A surface that mixes exposed hydrophobic side chains with many charged ones sets a binder two tasks: covering the former without stranding the latter away from water or a polar partner. The site considered here, on an MmcQ/YjbR family DNA-binding protein from Bacilli, was of this kind, being largely helical and rich in glutamate. Variants of an antibody Fv were ranked against it, each relative to the working design, the best up to that point. All structures and outcomes were computed, and none was confirmed by experiment.

Target sequence: MFEPQIKARIKHFQQFGNSLPHAKVYYRNDWDVYYFDLQGKMFGLMSSTISENSIITLKGEPESNISLREMYSDVTFGYHVNKRHWNSIKLITSEISDQEIDKMIENSYQLVFNKLPLSVRKSFTESD

Starting Fv: VH: QVQLQESGPGLVKPSQTLSLTCSFSGFSLSLKDMVAGWIRQPSGKGLEWLAYIAKGDKGSYNPSLKSRLTISKDTSKNQVSLKITSVTAADTAVYFCARLGVHDFDYWGQGTLVTVSS VL: DIQMTQSTSSLSASVGDRVTITCRASQRISNTIAWYQQKPGKAVKLLIYYTSSLESGVPSRFSGSGSGTDYTLTISSLQQEDFATYFCQQFRGSTITFGQGTKLEIK

The two are predicted to dock like this:
């Protein structure tokens, strides 16, 4: 039974994405996905439907994306996004834990954060 | 609760094969779904990655040592093993096993000392 | 073949100091840099992953930064328990490389 696991993961990754500074995760009716938004920039997409084909799509460095697809069968080229910079992960995966997907979400966030204007990045209260 | 425990011979003679085993316990994921690896540290020296083993029992190896290394997994015993052939004194080190997360080793064993001596 | 160089092998500082440990890659690498702490008789501990993300349970005085070839670990206010050796690590393709380590000695 995969439905309860996928439902729980969709809820958890929404909550995790929303916990990141100035990030918002919300349903986009026009794309029928959960959209991971940082200051108007996309750092993730996640299926809203509960199915064995449900995915989360995250940004990564091209070489890291290649290595992840080699390491895990549940990691594939990003669906309907730039295939160099994005991977998709099946939400049914038993290969990758929730904690590890959280790290990938945070990495995607950081890649997008690093492209924001310096003044915006400093306003996120970086500690020294 | 979460534990990795290395087991090895302590002493190995030159030219022999060094065999190491790492036992995993307390993890929520089955070993078949985890990536695990081996790192060594000669006395007073830095860390040297040796190998990791991923899904489908696919091993990745340090290129400088690849011809001498074999990593394997036994999911029924929750164990990962490493063999190093044709050892020399340069293989004397503390050997660590560790779980490889996405790109980082987030859980390490305490290490086991292996000495290569005639 | 990528080398990770920690040019400072040993560094002395006092409790309360801000300490920076550097790591340089031989060529541009992705942001998959991790930092580890090693103390005698203890398991190696992950501090920082993905260049700047703090591992759970690690004190907030630890931080990481960097891009391209140059990466740093910073301890904002050094504590007695921070006496240790610190290693950087990168992951590129299917291979992993560690720096040589920087031993932090507290005066």
């Amino acid at each position: 039974m995969f439905e309860p696991q996928i439902k729980a993961r969709i809820k958890h990754f929404q909550q995790f994405g929303n916990s990141l500074p100035h990030a918002k995760v919300y349903y986009r009716n026009d794309w029928d996905v959960y959209y991971f938004d940082l200051q108007g920039k996309m750092f993730g997409l996640m299926s809203s439907t509960i199915s064995e084909n449900s995915i989360i799509t995250l940004k990564g460095e091209p070489e890291s994306n290649i290595s992840l697809r080699e390491m895990y069968s549940d990691v594939t080229f990003g669906y309907h996004v730039n295939k160099r910079h994005w991977n998709s992960i099946k939400l049914i995966t038993s290969e990758i834990s929730d904690q590890e997907i959280d790290k990938m979400i945070e990495n995607s966030y950081q890649l997008v954060f690093n492209k924001l204007p310096l003044s915006v990045r400093k306003s996120f209260t970086e500690s020294d | 609760q979460v534990q990795l425990q290395e087991s090895g011979p302590g002493l190995v003679k030159p030219s022999q094969t060094l065999s190491l085993t790492c036992s995993f316990s307390g993890f929520s994921l089955s070993l078949k779904d985890m990536v695990a690896g081996w790192i060594r540290q000669p006395s007073g020296k830095g860390l040297e990655w040796l190998a990791y083993i991923a899904k489908g029992d696919k091993g990745s190896y340090n290129p400088s040592l690849k011809s001498r290394l074999t990593i394997s997994k036994d999911t029924s015993k929750n164990q990962v093993s490493l063999k190093i052939t044709s050892v020399t004194a340069a293989d004397t080190a503390v050997y660590f096993c560790a779980r490889l997360g996405v790109h980082d080793f987030d859980y390490w064993g305490q290490g086991t000392l292996v000495t290569v001596s005639s | 073949d990528i080398q990770m160089t920690q040019s400072t092998s040993s560094l002395s500082a006092s409790v309360g100091d801000r300490v920076t440990i550097t790591c340089r890659a031989s060529q541009r690498i992705s942001n998959t840099i991790a930092w580890y702490q090693q103390k005698p008789g203890k398991a190696v501990k992950l501090l920082i992953y993905y260049t700047s993300s703090l591992e759970s349970g690690v004190p907030s005085r630890f931080s990481g930064s960097g891009s391209g070839t140059d990466y740093t670990l910073t301890i904002s206010s050094l504590q007695q328990e921070d006496f240790a050796t610190y290693f950087c690590q990168q992951f590129r393709g299917s291979t992993i490389t560690f720096g040589q380590g920087t031993k932090l000695e507290i005066k």

Residues were numbered sequentially along each chain, without an antibody numbering scheme. In the starting model, CDR-H3 lay across the target's hydrophobic Leu68, Met71 and Met104 and formed salt bridges with its Glu100 and Lys103. The other heavy-chain loops reached target Tyr72, Ser73, Ser94 and Glu95, while the light chain extended from target Glu61 and Glu63 to Glu106, Asn107 and Gln110.

The first variant combined heavy-chain Lys58→Arg in CDR-H2 with light-chain Thr32→Leu in CDR-L1, replacing residues that only grazed target Glu70 and Ser64, respectively. The pair was predicted to be neutral and was not kept. Arg58 hydrogen-bonded to the backbone of target Glu70 and Leu32 rested against target Glu61, but losses elsewhere, including the salt bridge from heavy-chain Arg99 to target Glu100, may have offset these gains.

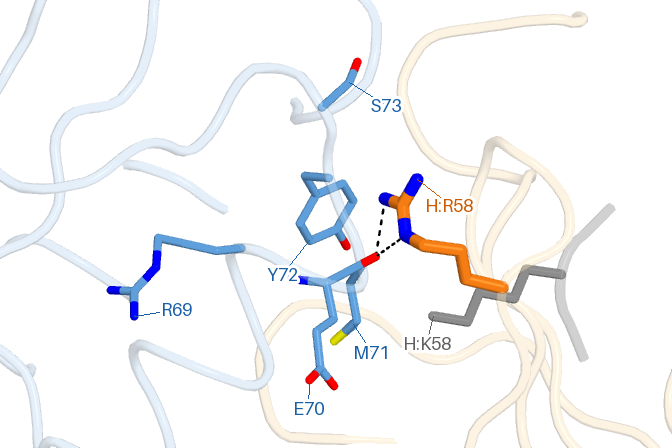
Heavy-chain Lys58→Arg, with the old side chain in gray, the new one in orange and target residues Arg69 to Ser73 in blue. Throughout, dashed lines are the polar contacts of just the one model drawn; the text follows the consensus of the predictions, so the two can differ.

Heavy-chain Lys55→Ala in CDR-H2 was paired with light-chain Gly93→Tyr in CDR-L3. The lysine had leaned on target Ser73 and Glu95, whereas the glycine had scarcely reached target Ser67. Computed binding went down sharply. No reliable arrangement of the complex emerged, so the effect of shortening one side chain could not be separated from that of enlarging the other.

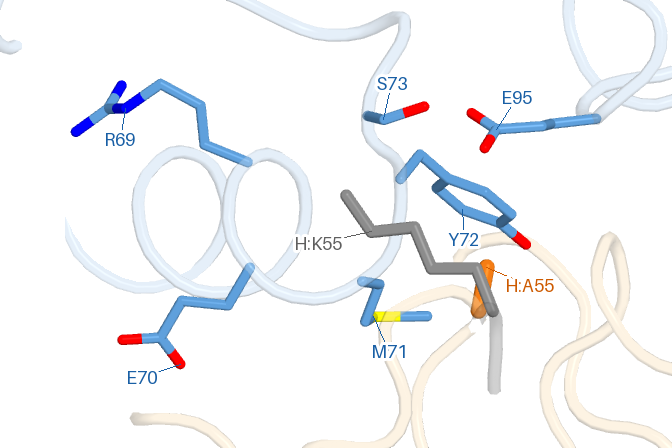
Heavy-chain Lys55→Ala beside target Arg69 to Ser73 and Glu95.

Two light-chain swaps followed: Ser53→Thr in CDR-L2, where the serine had hydrogen-bonded to target Gln110, and Gly93→Arg, next to target Ser67. This variant was a far poorer predicted binder than the start. Its placement on the target was too uncertain for contacts to explain the drop.

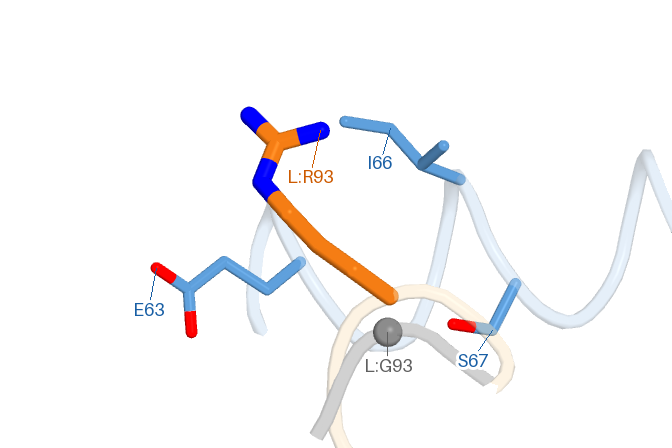
Light-chain Gly93→Arg with target Glu63, Ile66 and Ser67.

Within CDR-H2, heavy-chain Ala54→Met and Lys58→His altered residues in marginal contact with target Met71 and Glu70, respectively. The variant ranked lower. Methionine may have been too large for the space around the alanine, but there was no trustworthy model of the complex, and neither swap was tested alone.

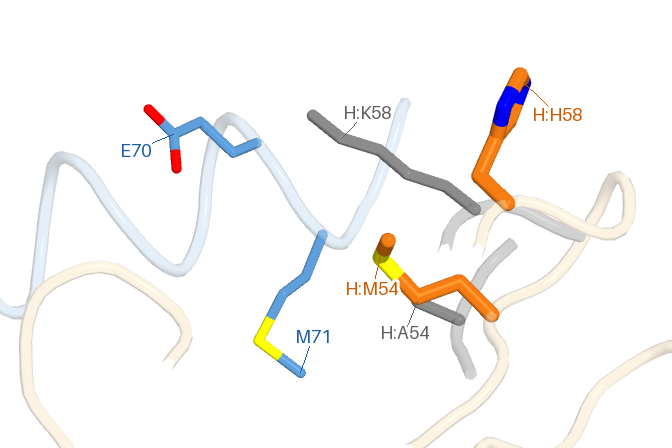
Heavy-chain Ala54→Met and Lys58→His near target Glu70 and Met71.

Heavy-chain Arg99→Glu reversed the charge of the CDR-H3 residue that had formed a salt bridge with target Glu100. The swap was predicted to be strongly deleterious. Although the complex could not be modelled with confidence, a plausible cause was that an attraction had given way to repulsion between two carboxylates.

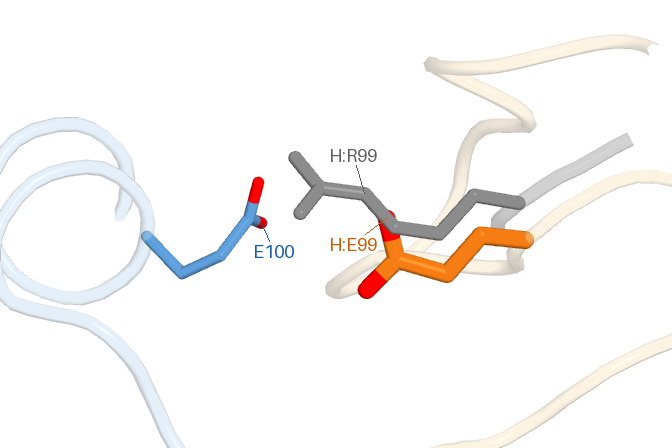
Heavy-chain Arg99→Glu and target Glu100.

Further along CDR-H3, heavy-chain Gly101→Ser added a hydroxyl group where glycine had only brushed target Met71, Tyr72 and Glu100. Computed binding went up markedly, and this variant became the working design. Ser101 sat against target Glu100 and hydrogen-bonded to both it and Lys103. A hydroxyl can donate and accept hydrogen bonds, which probably suited this pair of opposite charges. Heavy-chain Arg99 lost its salt bridge, suggesting that this contact was dispensable, while heavy-chain Asp106 no longer lay close to the like-charged target Glu100.

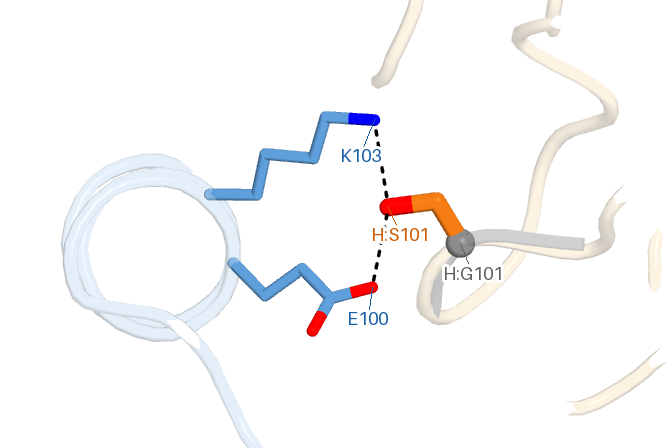
Heavy-chain Gly101→Ser with target Glu100 and Lys103.

On that background, heavy-chain His103→Asn replaced a CDR-H3 ring that had rested on target Leu68. The result was a poorer predicted binder. Asparagine kept no consistent contact with the target, presumably because its smaller amide could not cover the leucine as the ring had.

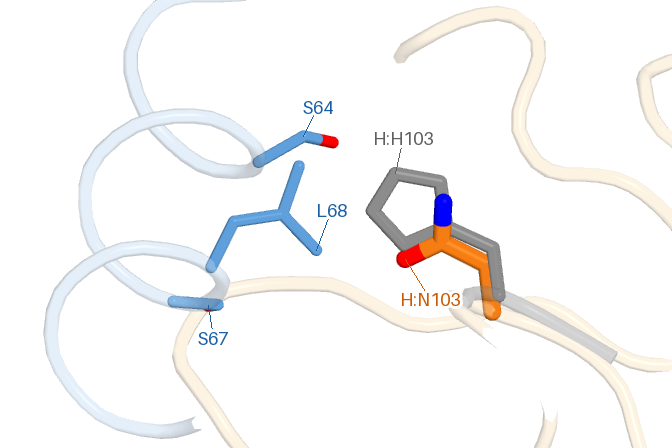
Heavy-chain His103→Asn near target Ser64, Ser67 and Leu68.

Heavy-chain Val102→Leu was combined with light-chain Gly93→Leu. The valine, in CDR-H3, had touched target Glu100 and Met104 and hydrogen-bonded through its backbone to Tyr72, while the glycine backbone had bonded to target Ser67. The variant ranked far higher, and both swaps were carried forward. The backbone bonds persisted, Leu102 added packing against target Leu68 and Tyr72, and Leu93 met target Glu63. Fuller coverage of the hydrophobic patch was a likely reason, although the gain belonged to the pair. Target Lys103 also exchanged its bonds to heavy-chain Ser101 and Asp104 for a salt bridge to light-chain Glu55.

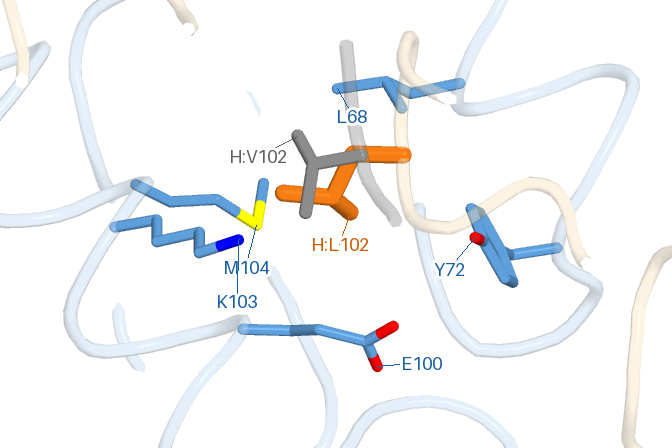
Heavy-chain Val102→Leu among target Leu68, Tyr72, Glu100, Lys103 and Met104.

Light-chain Ser53→Arg placed a positive charge where the serine now only skimmed target Glu106. The swap was predicted to be neutral, so serine stayed. Arginine did form a salt bridge with Glu106, but at the rim of an interface such a pair may barely repay the cost of shedding water and ordering a long side chain.

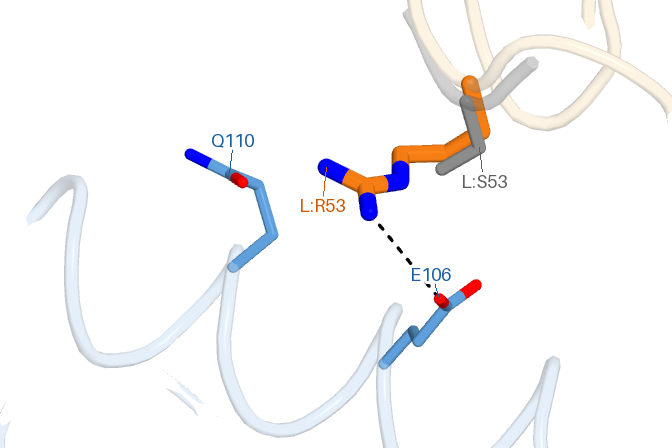
Light-chain Ser53→Arg with target Glu106 and Gln110.

Heavy-chain Lys55→His and Ser101→Arg were introduced together; the lysine had lain against target Ser73, and the serine had hydrogen-bonded to target Glu100. Computed binding went down. His55 spread over target Met71, Tyr72 and Ser73 and bonded to the Glu70 backbone, whereas Arg101 lacked the serine's hydrogen bond and brought its positive charge close to target Lys103. That repulsion was the likelier cause, though it was not isolated.

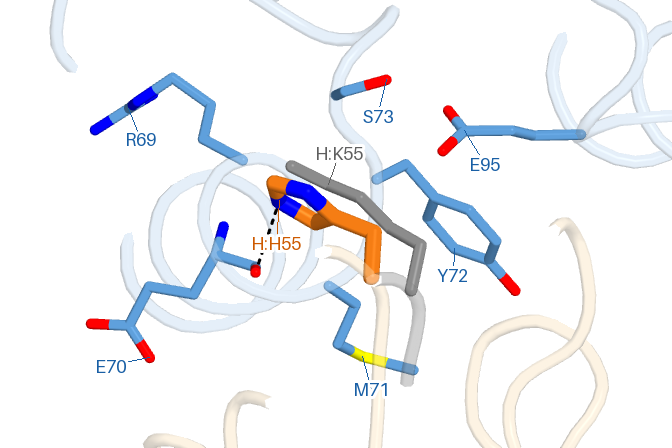
Heavy-chain Lys55→His alongside target Arg69 to Ser73 and Glu95.

Another variant joined heavy-chain Leu29→Gln in CDR-H1 to light-chain Arg92→Tyr in CDR-L3. The leucine had hardly contacted target Ser94, while the arginine had lain along target Glu63 and formed a salt bridge with it. Together the swaps were predicted to be beneficial, and both entered the working design. Gln29 hydrogen-bonded to the backbone of target Ser94 and Glu95, which a leucine side chain cannot do, and Tyr92 stayed against Glu63 without the salt bridge. Heavy-chain Lys55 also gained bonds to the target backbone at Arg69 and Met71. These new hydrogen bonds may have outweighed the lost charge pair.

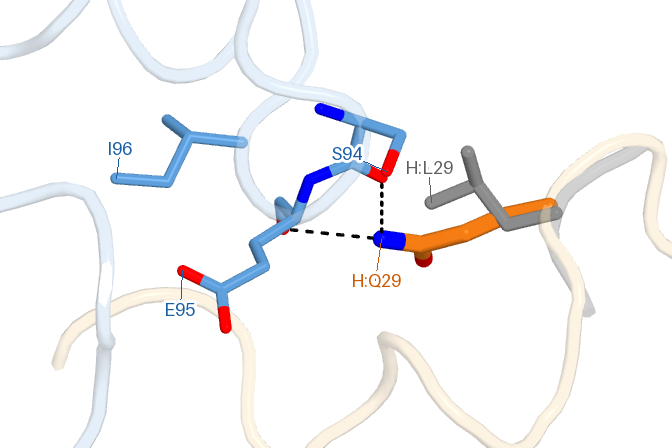
Heavy-chain Leu29→Gln beside target Ser94, Glu95 and Ile96.

Heavy-chain His103→Phe came with light-chain Ser53→Lys. By then the histidine covered target Ser64 and Leu68 and hydrogen-bonded to Ser67, and the serine remained at the fringe of target Glu106. Computed binding was essentially unchanged, and neither swap was adopted. Phe103 traded the hydrogen bond for contact with target Met71, while Lys53 reached target Glu106 and Gln110. Set beside the asparagine result, this suggested that a ring mattered more than polarity at heavy-chain position 103.

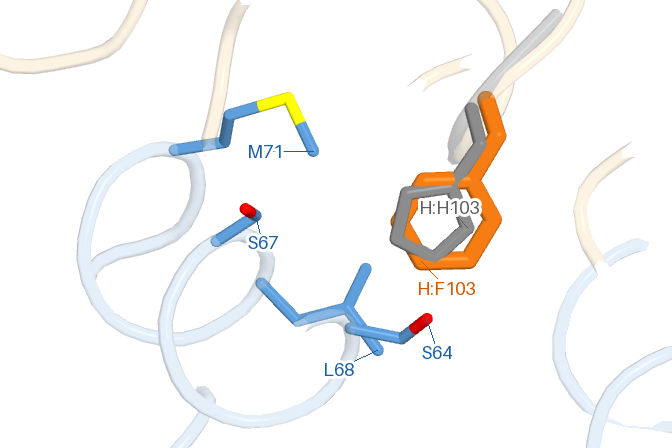
Heavy-chain His103→Phe with target Ser64, Ser67, Leu68 and Met71.

Heavy-chain Leu102→His was tested with light-chain Arg28→His in CDR-L1. The leucine had nestled among target Leu68, Tyr72, Glu100 and Met104, whereas the arginine had no lasting contact with the target. The variant ranked far lower. His102 kept the backbone bond to Tyr72 but no longer packed against that residue, and His28 remained unengaged. A polar ring in mostly hydrophobic surroundings was therefore the more probable source of the loss.

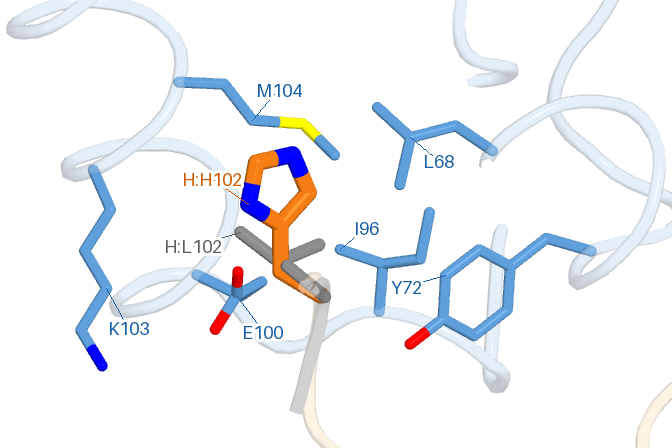
Heavy-chain Leu102→His among target Leu68, Tyr72, Glu100 and Met104.

Heavy-chain Lys55→Tyr changed a residue that ran along target Glu70 to Ser73 and bonded to the backbone of Arg69 and Met71. The swap was predicted to be harmless but offered no advantage, and lysine was retained. Tyrosine covered the same stretch without those hydrogen bonds, which implied that a positive charge was not required here if the packing was preserved.

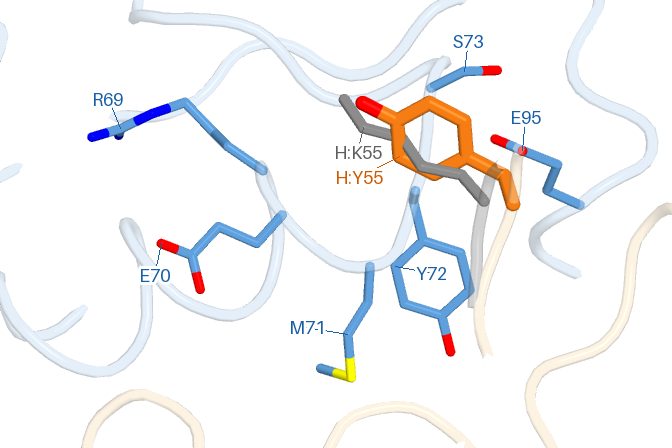
Heavy-chain Lys55→Tyr next to target Arg69 to Ser73 and Glu95.

Light-chain Leu93→Arg replaced a side chain in contact with target Glu63 and Ile66. The variant ranked about level with the working design, which stayed as it was. Arginine gave up Ile66 and gained a salt bridge to Glu63, apparently an even exchange. The earlier steep fall with Arg93 may thus have depended on the accompanying Ser53→Thr or on the starting background.

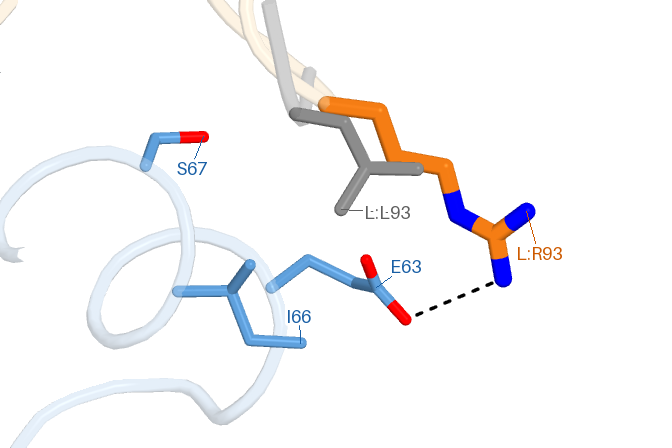
Light-chain Leu93→Arg near target Glu63, Ile66 and Ser67.

Heavy-chain Lys55→Gln and Leu102→Val altered, respectively, the residue lining target Arg69 to Ser73 and the one seated among target Leu68, Tyr72, Glu100 and Met104. The combination was predicted to be harmful. Gln55 touched only target Glu95, and Val102 lost the packing against Leu68 and Tyr72. Reduced coverage at either position could have accounted for the decline.

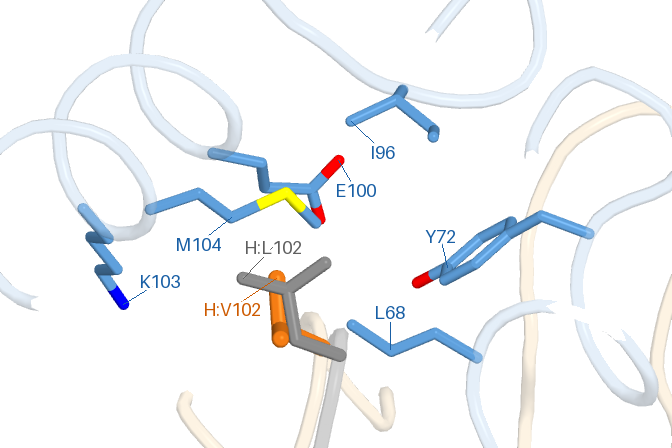
Heavy-chain Leu102→Val with target Leu68, Tyr72, Glu100 and Met104.

The highest-ranked design carried heavy-chain Leu29→Gln, Gly101→Ser and Val102→Leu together with light-chain Arg92→Tyr and Gly93→Leu. It was a far better predicted binder than the start, and its interface was modelled with confidence.

Final Fv: VH: QVQLQESGPGLVKPSQTLSLTCSFSGFSQSLKDMVAGWIRQPSGKGLEWLAYIAKGDKGSYNPSLKSRLTISKDTSKNQVSLKITSVTAADTAVYFCARLSLHDFDYWGQGTLVTVSS VL: DIQMTQSTSSLSASVGDRVTITCRASQRISNTIAWYQQKPGKAVKLLIYYTSSLESGVPSRFSGSGSGTDYTLTISSLQQEDFATYFCQQFYLSTITFGQGTKLEIK

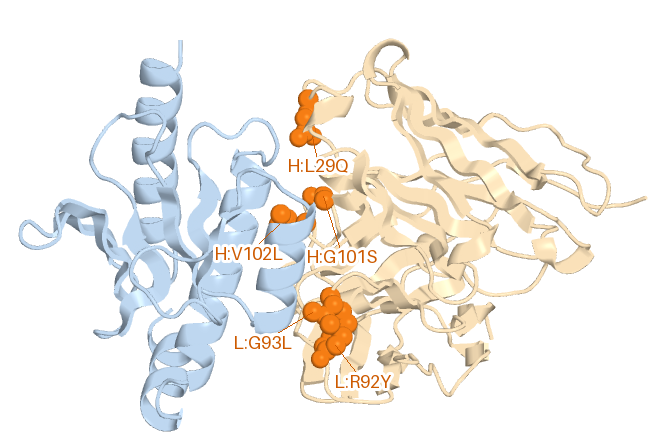
The whole final complex, with the target in pale blue, the binder in pale orange and side chains that differ from the start as orange spheres.

Overall, the predictions favored an interface centered on CDR-H3: a small hydroxyl side chain at heavy-chain position 101 for target Glu100, leucine at 102 for target Leu68, Tyr72 and Met104, and a histidine or phenylalanine ring at 103 over target Ser64 and Leu68. Around this core, they favored lysine or tyrosine at heavy-chain position 55, lying along target Glu70 to Ser73. On the evidence of paired swaps, they also favored a hydrogen-bonding glutamine at heavy-chain position 29, and tyrosine and leucine at light-chain positions 92 and 93 against target Glu63, with arginine an equal alternative at 93 in the final background. Added positive charge at light-chain position 53 brought no predicted benefit. The changes to avoid, by the same predictions, were an acid at heavy-chain position 99, a small amide at 103 and, less certainly because they came in pairs, a bulky cation at 101 beside target Lys103 or a polar or shorter side chain at 102.